The target was a DUF1844 domain-containing protein from a Planctomycetota bacterium.

Target sequence: MSDEQQIPEASFLTVVYTLATQAMIALGEIPNPMTGKTAMDPRQARWHIDSLLIIRDKTRGNLTEEEEQGLANALSQVQLTYVEKTRNTATPVPDAETTPDDDGSEEANE

Starting nanobody, numbered sequentially rather than by an antibody scheme: QVQLVESGGGSVQAGGSLRLSCAASGRTSSTYYMAWFRQAPGKERENVAVINLVLGSTYYAESVKGRFTISRDNAKNTVYLQMNSLKPEDTAVYYCAAIGILYSGGRVGLLTHYWGQGTQVTVSS

Folding the sequences together gives this model.
């Protein structure tokens, strides 16, 4: 008798759900499996969302109904979460990396 | 349920190598990550290495980066930890873990962790 139970086979939806899960981890909605804790990295989340969007565009017209629905649902979840999580914490991408040691000086005080 | 069986532990001199194996069985079709953890006496269990079974990407704790390599054999549902340049501080019980992705109602999450019983690694100076 063979043991039969397998690690997930690669499929379109397996890749989609993996990317969506990584986006949700980066949005702090799912604990990081290495640490057991949540953390926010909106730039990593956006990278995974953009990857899903690229996949949607490259596969247009070539998906089964189930695949289309799974991709659409995953995108909806991560995009809505991205908007909600980043609207309240406004990503501070501005020149944070360009202010080596004095960014406190521009605190413009109030 | 997922069952995990570790093997390959033992005693080795500092500078030596060991290869741990973790054979997974049961309902593994929802397992998306496998990892190695270790726990030294009197210390908290810590992650050593992780592999994403779908994307193939790997992650390592800084203390083992460059010395340990996690890999998989999809044909045998087995994950390996190759440990080179072993040091006495690598002495610990090593555990294999499996982590799944939960997908339901259009939402993703992580399924529960499953753990093996552990295998002892002892590194003598």
């Amino acid at each position: 008798m063979s043991d039969e139970q397998q690690i997930p086979e690669a499929s379109f939806l397996t890749v989609v759900y993996t990317l969506a899960t990584q986006a949700m981890i980066a949005l702090g909605e799912i604990p990081n499996p290495m640490t057991g804790k949540t953390a926010m990295d909106p730039r990593q989340a956006r990278w995974h969302i953009d990857s899903l969007l690229i996949i949607r565009d490259k596969t247009r017209g070539n998906l089964t109904e189930e695949e289309e629905q799974g991709l659409a649902n995953a995108l909806s979840q991560v995009q809505l979460t991205y908007v909600e999580k980043t609207r309240n914490t406004a990503t501070p991408v501005p020149d944070a990396e360009t202010t080596p040691d004095d960014d406190g000086s521009e605190e413009a005080n109030e | 349920q997922v069952q995990l069986v570790e093997s390959g532990g033992g005693s080795v001199q500092a500078g030596g190598s060991l290869r741990l194996s973790c054979a997974a069985s049961g309902r593994t079709s929802s397992t998306y990550y496998m990892a190695w953890f270790r726990q030294a006496p009197g210390k908290e269990r810590e992650n050593v290495a992780v592999i994403n079974l779908v994307l193939g990407s790997t992650y390592y704790a800084e203390s083992v980066k460059g010395r340990f390599t996690i890999s998989r054999d999809n044909a045998k549902n087995t994950v390996y930890l190759q440990m080179n340049s072993l040091k006495p501080e690598d002495t610990a019980v090593y555990y294999c873990a499996a982590i799944g992705i939960l997908y339901s109602g259009g939402r993703v999450g992580l399924l529960t962790h499953y753990w093996g019983q552990g295998t002892q690694v002892t590194v003598s100076s």

All structures and outcomes here came from computational prediction, and none was tested by experiment.

The first variant, Y103L/H113W in the binder's CDR3, was predicted to be deleterious. The model could not place either it or the starting nanobody reliably on the target, so no contacts were available to explain the difference. The starting design remained the reference, the design on which each variant was built and against which it was judged.

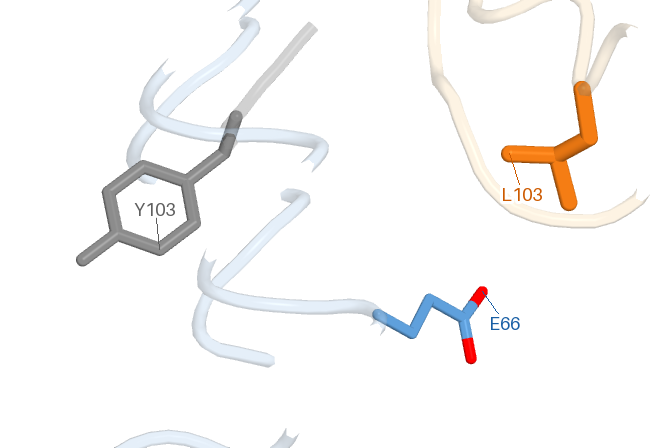
Y103L near target E66, with the old binder overlaid on the new pose; in close-ups the old side chain is gray, the new one orange and target residues blue. Each close-up shows one of several predicted models, with close polar atoms joined by dashes; the discussion ignores those that don't recur across predictions.

Y32I/V50M/L102I, one mutation in each CDR, gave a predicted gain and became the reference. The binder now had a defined position on the target. M50 lay against target loop residues P33 and M34, I32 grazed target T18, and I102 made no lasting contact. Methionine is longer and more flexible than valine and may have reached this nonpolar loop more easily, although the three mutations were not tested separately.

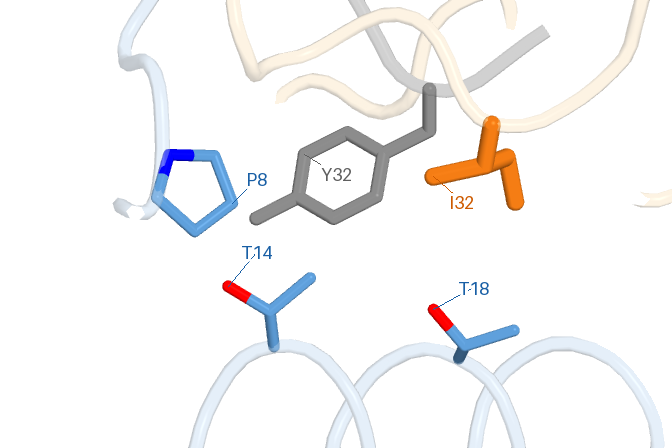
Y32I with target P8, T14 and T18.

With S30E in CDR1 and L111A in CDR3, the binder was less likely to bind, by the model. S30 had rested against target I7, and L111 against target I30 and P33; neither replacement kept these contacts. The binder moved, and its L110 took over the contacts with I30 and P33. Putting a charge beside an isoleucine and trimming a leucine could each have been costly. Neither mutation was kept.

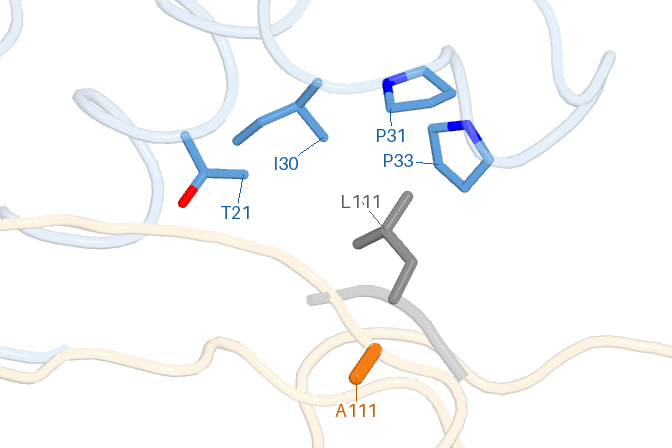
L111A with target T21, I30, P31 and P33.

S29V/Y103I brought a large predicted loss and was discarded. In the reference, S29 of CDR1 formed a hydrogen bond to the backbone of target P8 and touched target E9, while Y103 lay against target P8 and Y17. The variant had no dependable placement. Valine cannot form a side-chain hydrogen bond and isoleucine has less reach than tyrosine, so either change could have contributed.

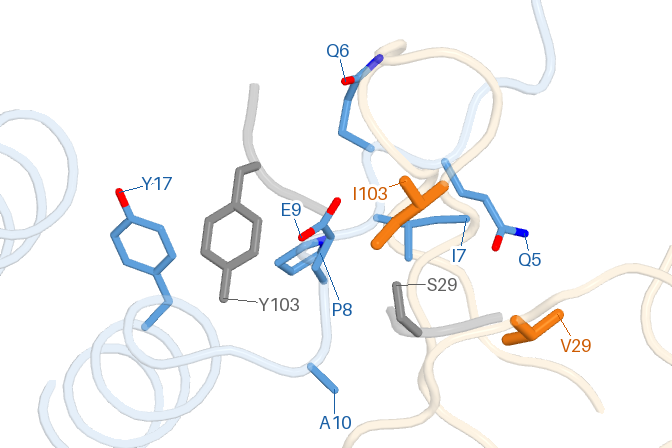
S29V/Y103I overlaid on the earlier pose, with target Q5 to A10 and Y17.

N52T/Y114R was predicted to be strongly deleterious and was also dropped. N52 in CDR2 had been hydrogen-bonded to Q22 on a target helix, whereas Y114 in CDR3 had no regular partner on the target. After mutation, the binder's position was uncertain. Threonine is polar too, but its shorter reach may not have preserved the bond. An indirect effect of the new arginine could not be excluded.

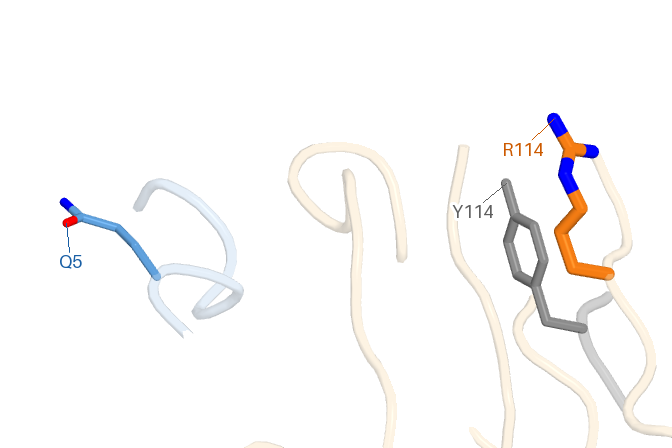
Y114R with target Q5.

The triple variant S29I/L55F/Y114W was far less likely to bind, by the model, and the reference stood. No trustworthy complex emerged. The mutations removed the S29 hydroxyl again and put a rigid ring in place of L55, a CDR2 residue that had fitted against target T18 and L19. Crowding at either site was plausible: added hydrophobic bulk generally helps only where there is room for it.

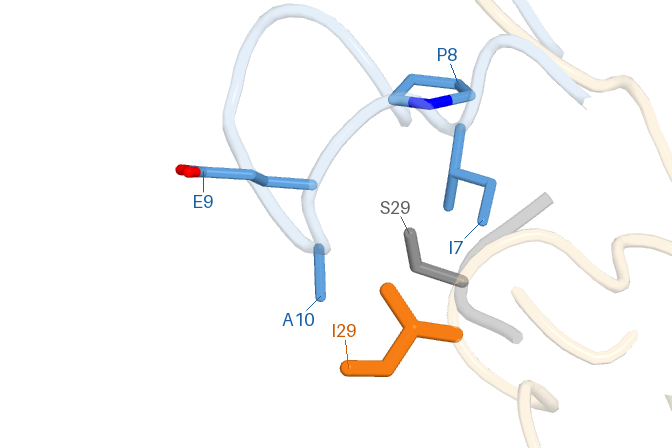
S29I overlaid on the earlier pose, with target I7, P8, E9 and A10.

S30H in CDR1 together with R107A in CDR3 produced a large predicted loss, and neither was retained. The model no longer settled on a binding mode. Histidine may have been too large for the place that S30 occupied beside target I7, in keeping with the earlier result for glutamate. R107 had made no persistent contact, so the interface did not reveal what its removal contributed.

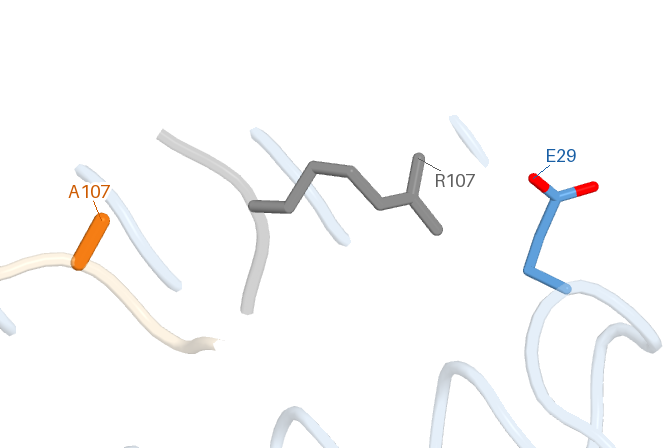
R107A overlaid on the earlier pose, with target E29.

Two CDR3 mutations, I99Q/Y103T, were together predicted to be strongly deleterious and were set aside. I99 had only brushed target P33, whereas Y103 had covered target P8 and Y17. The variant could not be positioned with confidence. A small, polar threonine offers little surface to proline and tyrosine rings, which made position 103 the likelier source of the loss.

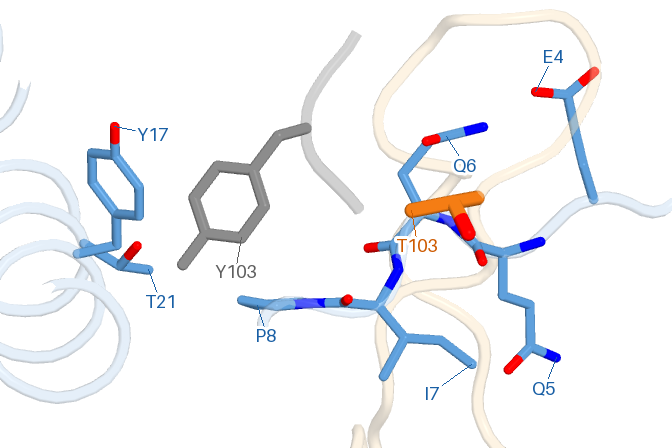
Y103T overlaid on the earlier pose, with target Q5 to P8, Y17 and T21.

Y33D/Y114F likewise gave a large predicted loss and was rejected. The binder's Y33, in CDR1, had done two jobs, forming a hydrogen bond to target Q22 and lying against target P33. Aspartate is short and charged and could hardly have done both, and the modelled complex became unreliable. Y114F only removed a hydroxyl from a residue without stable target contacts, so Y33D was the more probable cause.

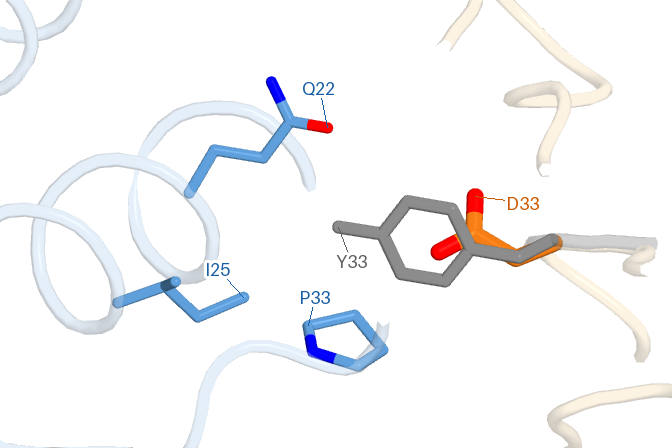
Y33D overlaid on the earlier pose, with target Q22, I25 and P33.

I32T/Y33I, at adjacent CDR1 positions, left the binder much less likely to bind, by the model, and was not kept. Its placement was again unresolved. Isoleucine at 33 preserved nonpolar character but could not form the hydrogen bond to target Q22, and threonine replaced the I32 that had skimmed target T18. The two substitutions for Y33 suggested that both its ring and its hydroxyl were useful, though each came with a second mutation.

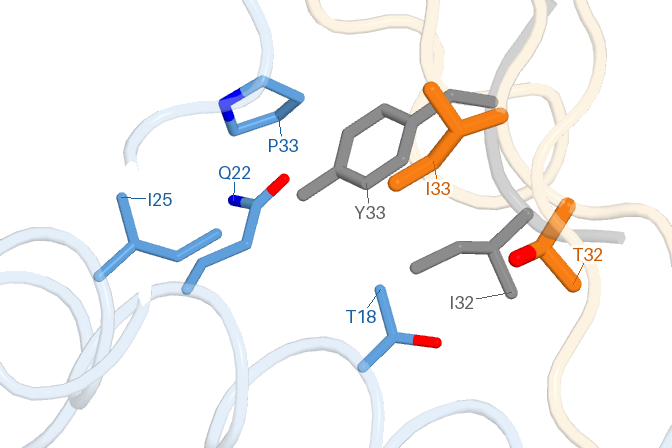
I32T/Y33I overlaid on the earlier pose, with target T18, Q22, I25 and P33.

I99Q/T112P in CDR3 gave a large predicted gain and became the new reference. The mutated residues' own contacts did not explain it: Q99 touched target P33 as lightly as I99 had, and position 112 still had no consistent partner. Instead, the binder settled differently. V54 gained a contact with target P8, Y103 a hydrogen bond to target N73, and L110 a contact with target I30, while L111 left target I30 and P33. Proline restricts the backbone and may have favored a better-fitting CDR3 shape, but its effect was not separated from that of I99Q.

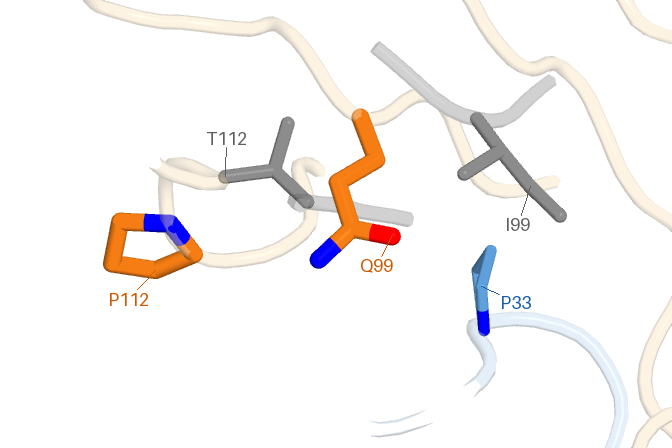
I99Q/T112P with target P33.

M50V/P112H was predicted to be strongly deleterious, so M50 and P112 stayed. Valine restored the starting residue at a site where methionine had lain against target P33 and M34, and histidine removed the proline's constraint on CDR3. The binder no longer had a well-defined position. The result was consistent with a role for either earlier mutation but could not distinguish between them.

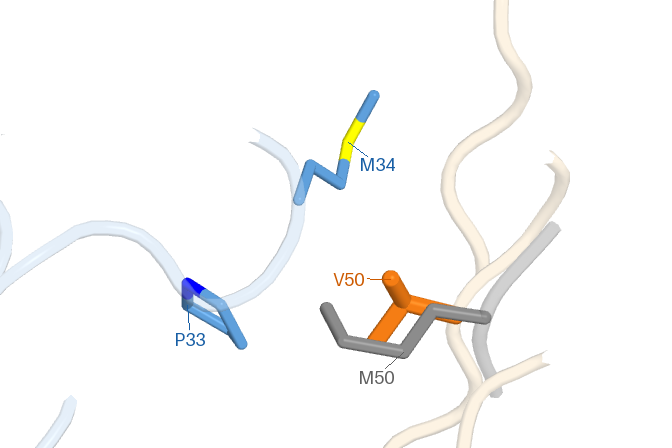
M50V with target P33 and M34.

For I101S/G106N, both in CDR3, the outcome was a predicted loss, and the reference was unchanged. I101 had nestled against target Y17 and T21, and serine lost both contacts. N106 formed a hydrogen bond to target N73, where glycine had only grazed target N73 and Q77. The new polar contact apparently did not make up for the nonpolar packing lost along the helix.

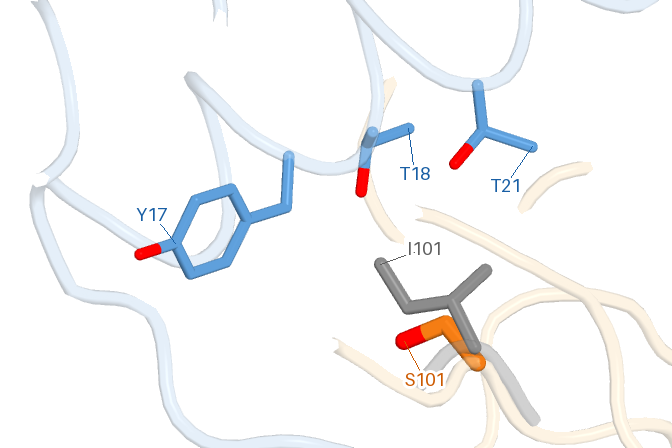
I101S with target Y17, T18 and T21.

G26S/L110G was far less likely to bind, by the model, and was discarded. L110 in CDR3 had bridged T21 on the target helix and I30 and P33 in the following loop, whereas G26 in CDR1 had no sustained contact. Glycine removed that bridging side chain and probably loosened CDR3 as well, which could explain why no convincing complex was obtained.

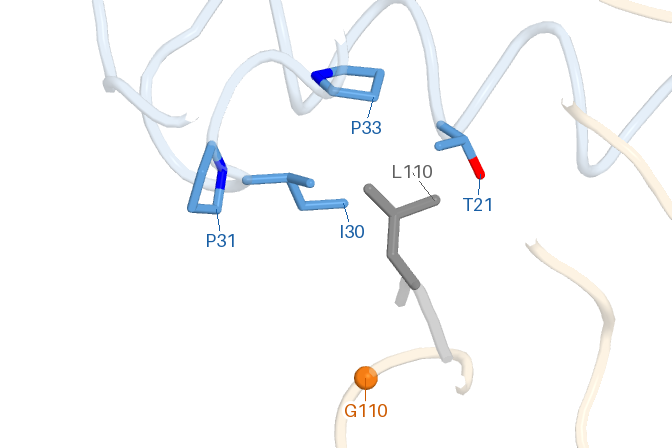
L110G overlaid on the earlier pose, with target T21, I30, P31 and P33.

Three CDR1 mutations, G26N/T28A/I32T, caused a large predicted loss and were not carried forward. T28 had formed a hydrogen bond to the backbone of target Q6 and touched target I7; alanine did neither. I32 had lain against target P8, whereas T32 only brushed target Q22. Position 26 still had no regular partner. The binder shifted, separating L53 from target I7 and L55 from target L19. A weaker hold on the target's N-terminal loop was the likely explanation.

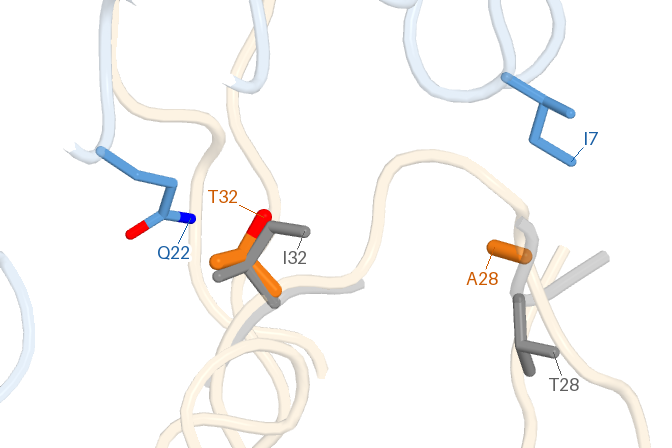
T28A/I32T with target I7 and Q22, the old binder overlaid on the new pose.

R27Y/L55H was predicted to be highly deleterious and was dropped. Y27 in CDR1 reached target Q6 and I7, contacts that arginine had lacked. However, H55 barely reached target Q22, whereas leucine had fitted against target T18, L19 and Q22. Also lost were the contacts of T28 with target I7 and V54 with target P8, and the Y103 hydrogen bond to target N73. As with phenylalanine earlier, a ring at 55 seemed a poor substitute for leucine.

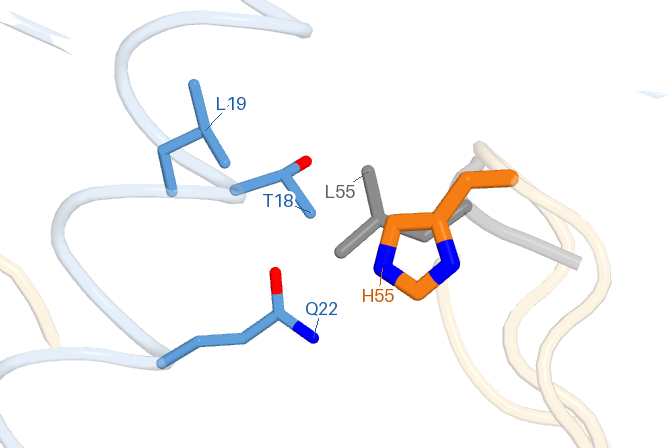
L55H with target T18, L19 and Q22.

S29G/Y103V was predicted to be neutral and did not replace the reference. G29 touched target P8 and E9 lightly, as serine did in this pose. V103 kept the contact with target Y17 but lost the hydrogen bond to target N73, and T28 lost its contact with target I7. The tyrosine's hydrogen bond thus appeared dispensable. Valine's tolerance here, unlike isoleucine's earlier, may have reflected the changed pose or the different accompanying mutation at 29.

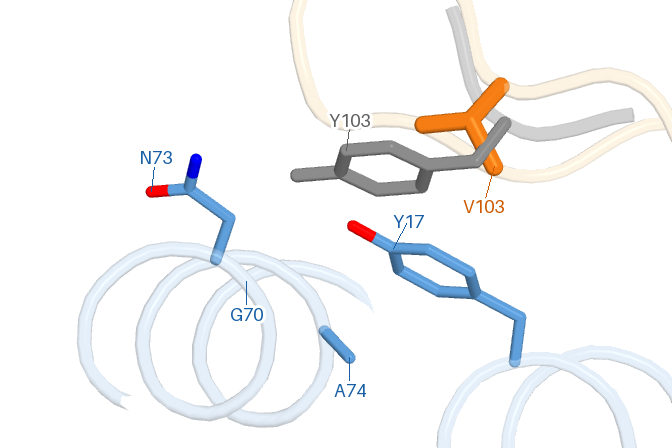
Y103V with target Y17, G70, N73 and A74.

T31I/I32Y in CDR1 made the binder less likely to bind, by the model, and was not adopted. T31 had rested on target I7, but I31 only skimmed target P8. The restored Y32 lay against target T14 and T18 instead of P8. V54 also gained target T14, while L55 lost target L19. Exchanging contacts with the N-terminal loop for contacts with the helix seemed to be a poor trade.

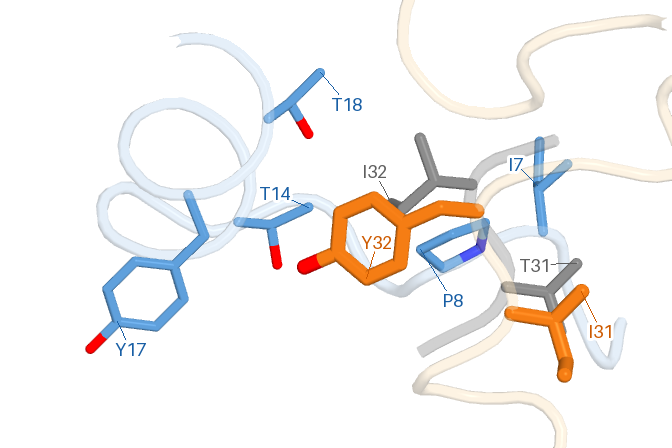
T31I/I32Y with target I7, P8, T14, Y17 and T18.

Y103L/H113W, the pair first tried on the starting nanobody, was now predicted to be beneficial and became the reference. L103 kept the contact with target Y17 while giving up the hydrogen bond to target N73. W113 lay against target P33, where histidine had made no lasting contact. The G106 backbone gained a hydrogen bond to target Q77, and V108 also met Q77, while R107 lost that residue and L55 lost target L19. Tryptophan's broad ring suits a proline surface, but the gain belonged to the pair. Presumably the mutations retained in between had positioned CDR3 to benefit from it.

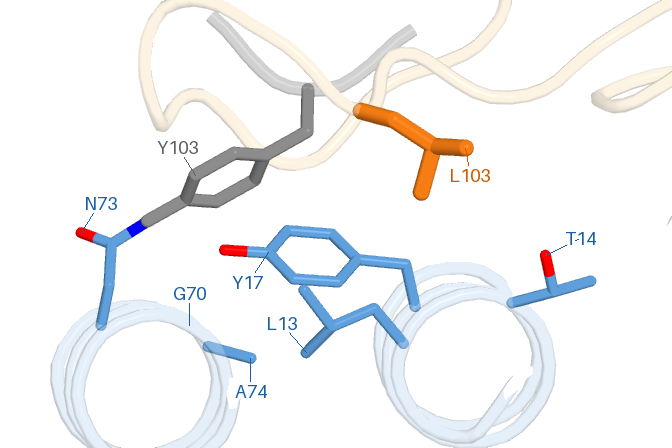
Y103L with target L13, T14, Y17, G70, N73 and A74.

This variant was the best design overall. It carried Y32I, V50M, I99Q, L102I, Y103L, T112P and H113W, had a confidently modelled interface, and was far more likely to bind, by the model, than the starting nanobody.

Final sequence: QVQLVESGGGSVQAGGSLRLSCAASGRTSSTIYMAWFRQAPGKERENVAMINLVLGSTYYAESVKGRFTISRDNAKNTVYLQMNSLKPEDTAVYYCAAQGIILSGGRVGLLPWYWGQGTQVTVSS

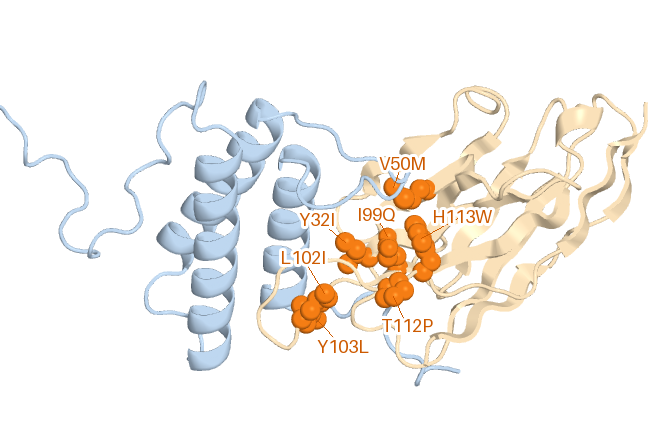
The final complex, with the target pale blue, the binder pale orange and the side chains that differ from the start as orange spheres.

The predictions favored a binder that covered the target's helical face with aliphatic side chains. Binder I101 and L103 shared target Y17, while I32, V54 and L55 surrounded target T18. V108 spanned two helices, from target Y17 to M24 on one and A74 and Q77 on the other. Polar groups complemented this packing: binder Y33 formed a hydrogen bond to target Q22, and the CDR3 backbone bonded to target N73 and Q77.

The predictions also favored holding both flanking loops. Target I30, P33 and M34 suited large, mostly nonpolar partners, supplied by binder Y33, M50, Y59, L110 and W113, with framework N47 bonding to the P33 backbone. At the N-terminal loop, binder T28, T31 and L53 gathered around target I7, while the S29 backbone and framework R72 and N77 formed hydrogen bonds to the target's backbone. Small residues were preferred at binder positions 29 and 30, and Q99 with P112 appeared to help indirectly.

Changes to avoid, according to the predictions, included enlarging binder residue 29 or 30, replacing Y33 or N52, putting a ring at 55, and shortening T28, M50, I101 or L110. Because mutations were always tested in combination, each of these preferences remained an inference, and the same pair could be a predicted loss in one background and a predicted gain in another.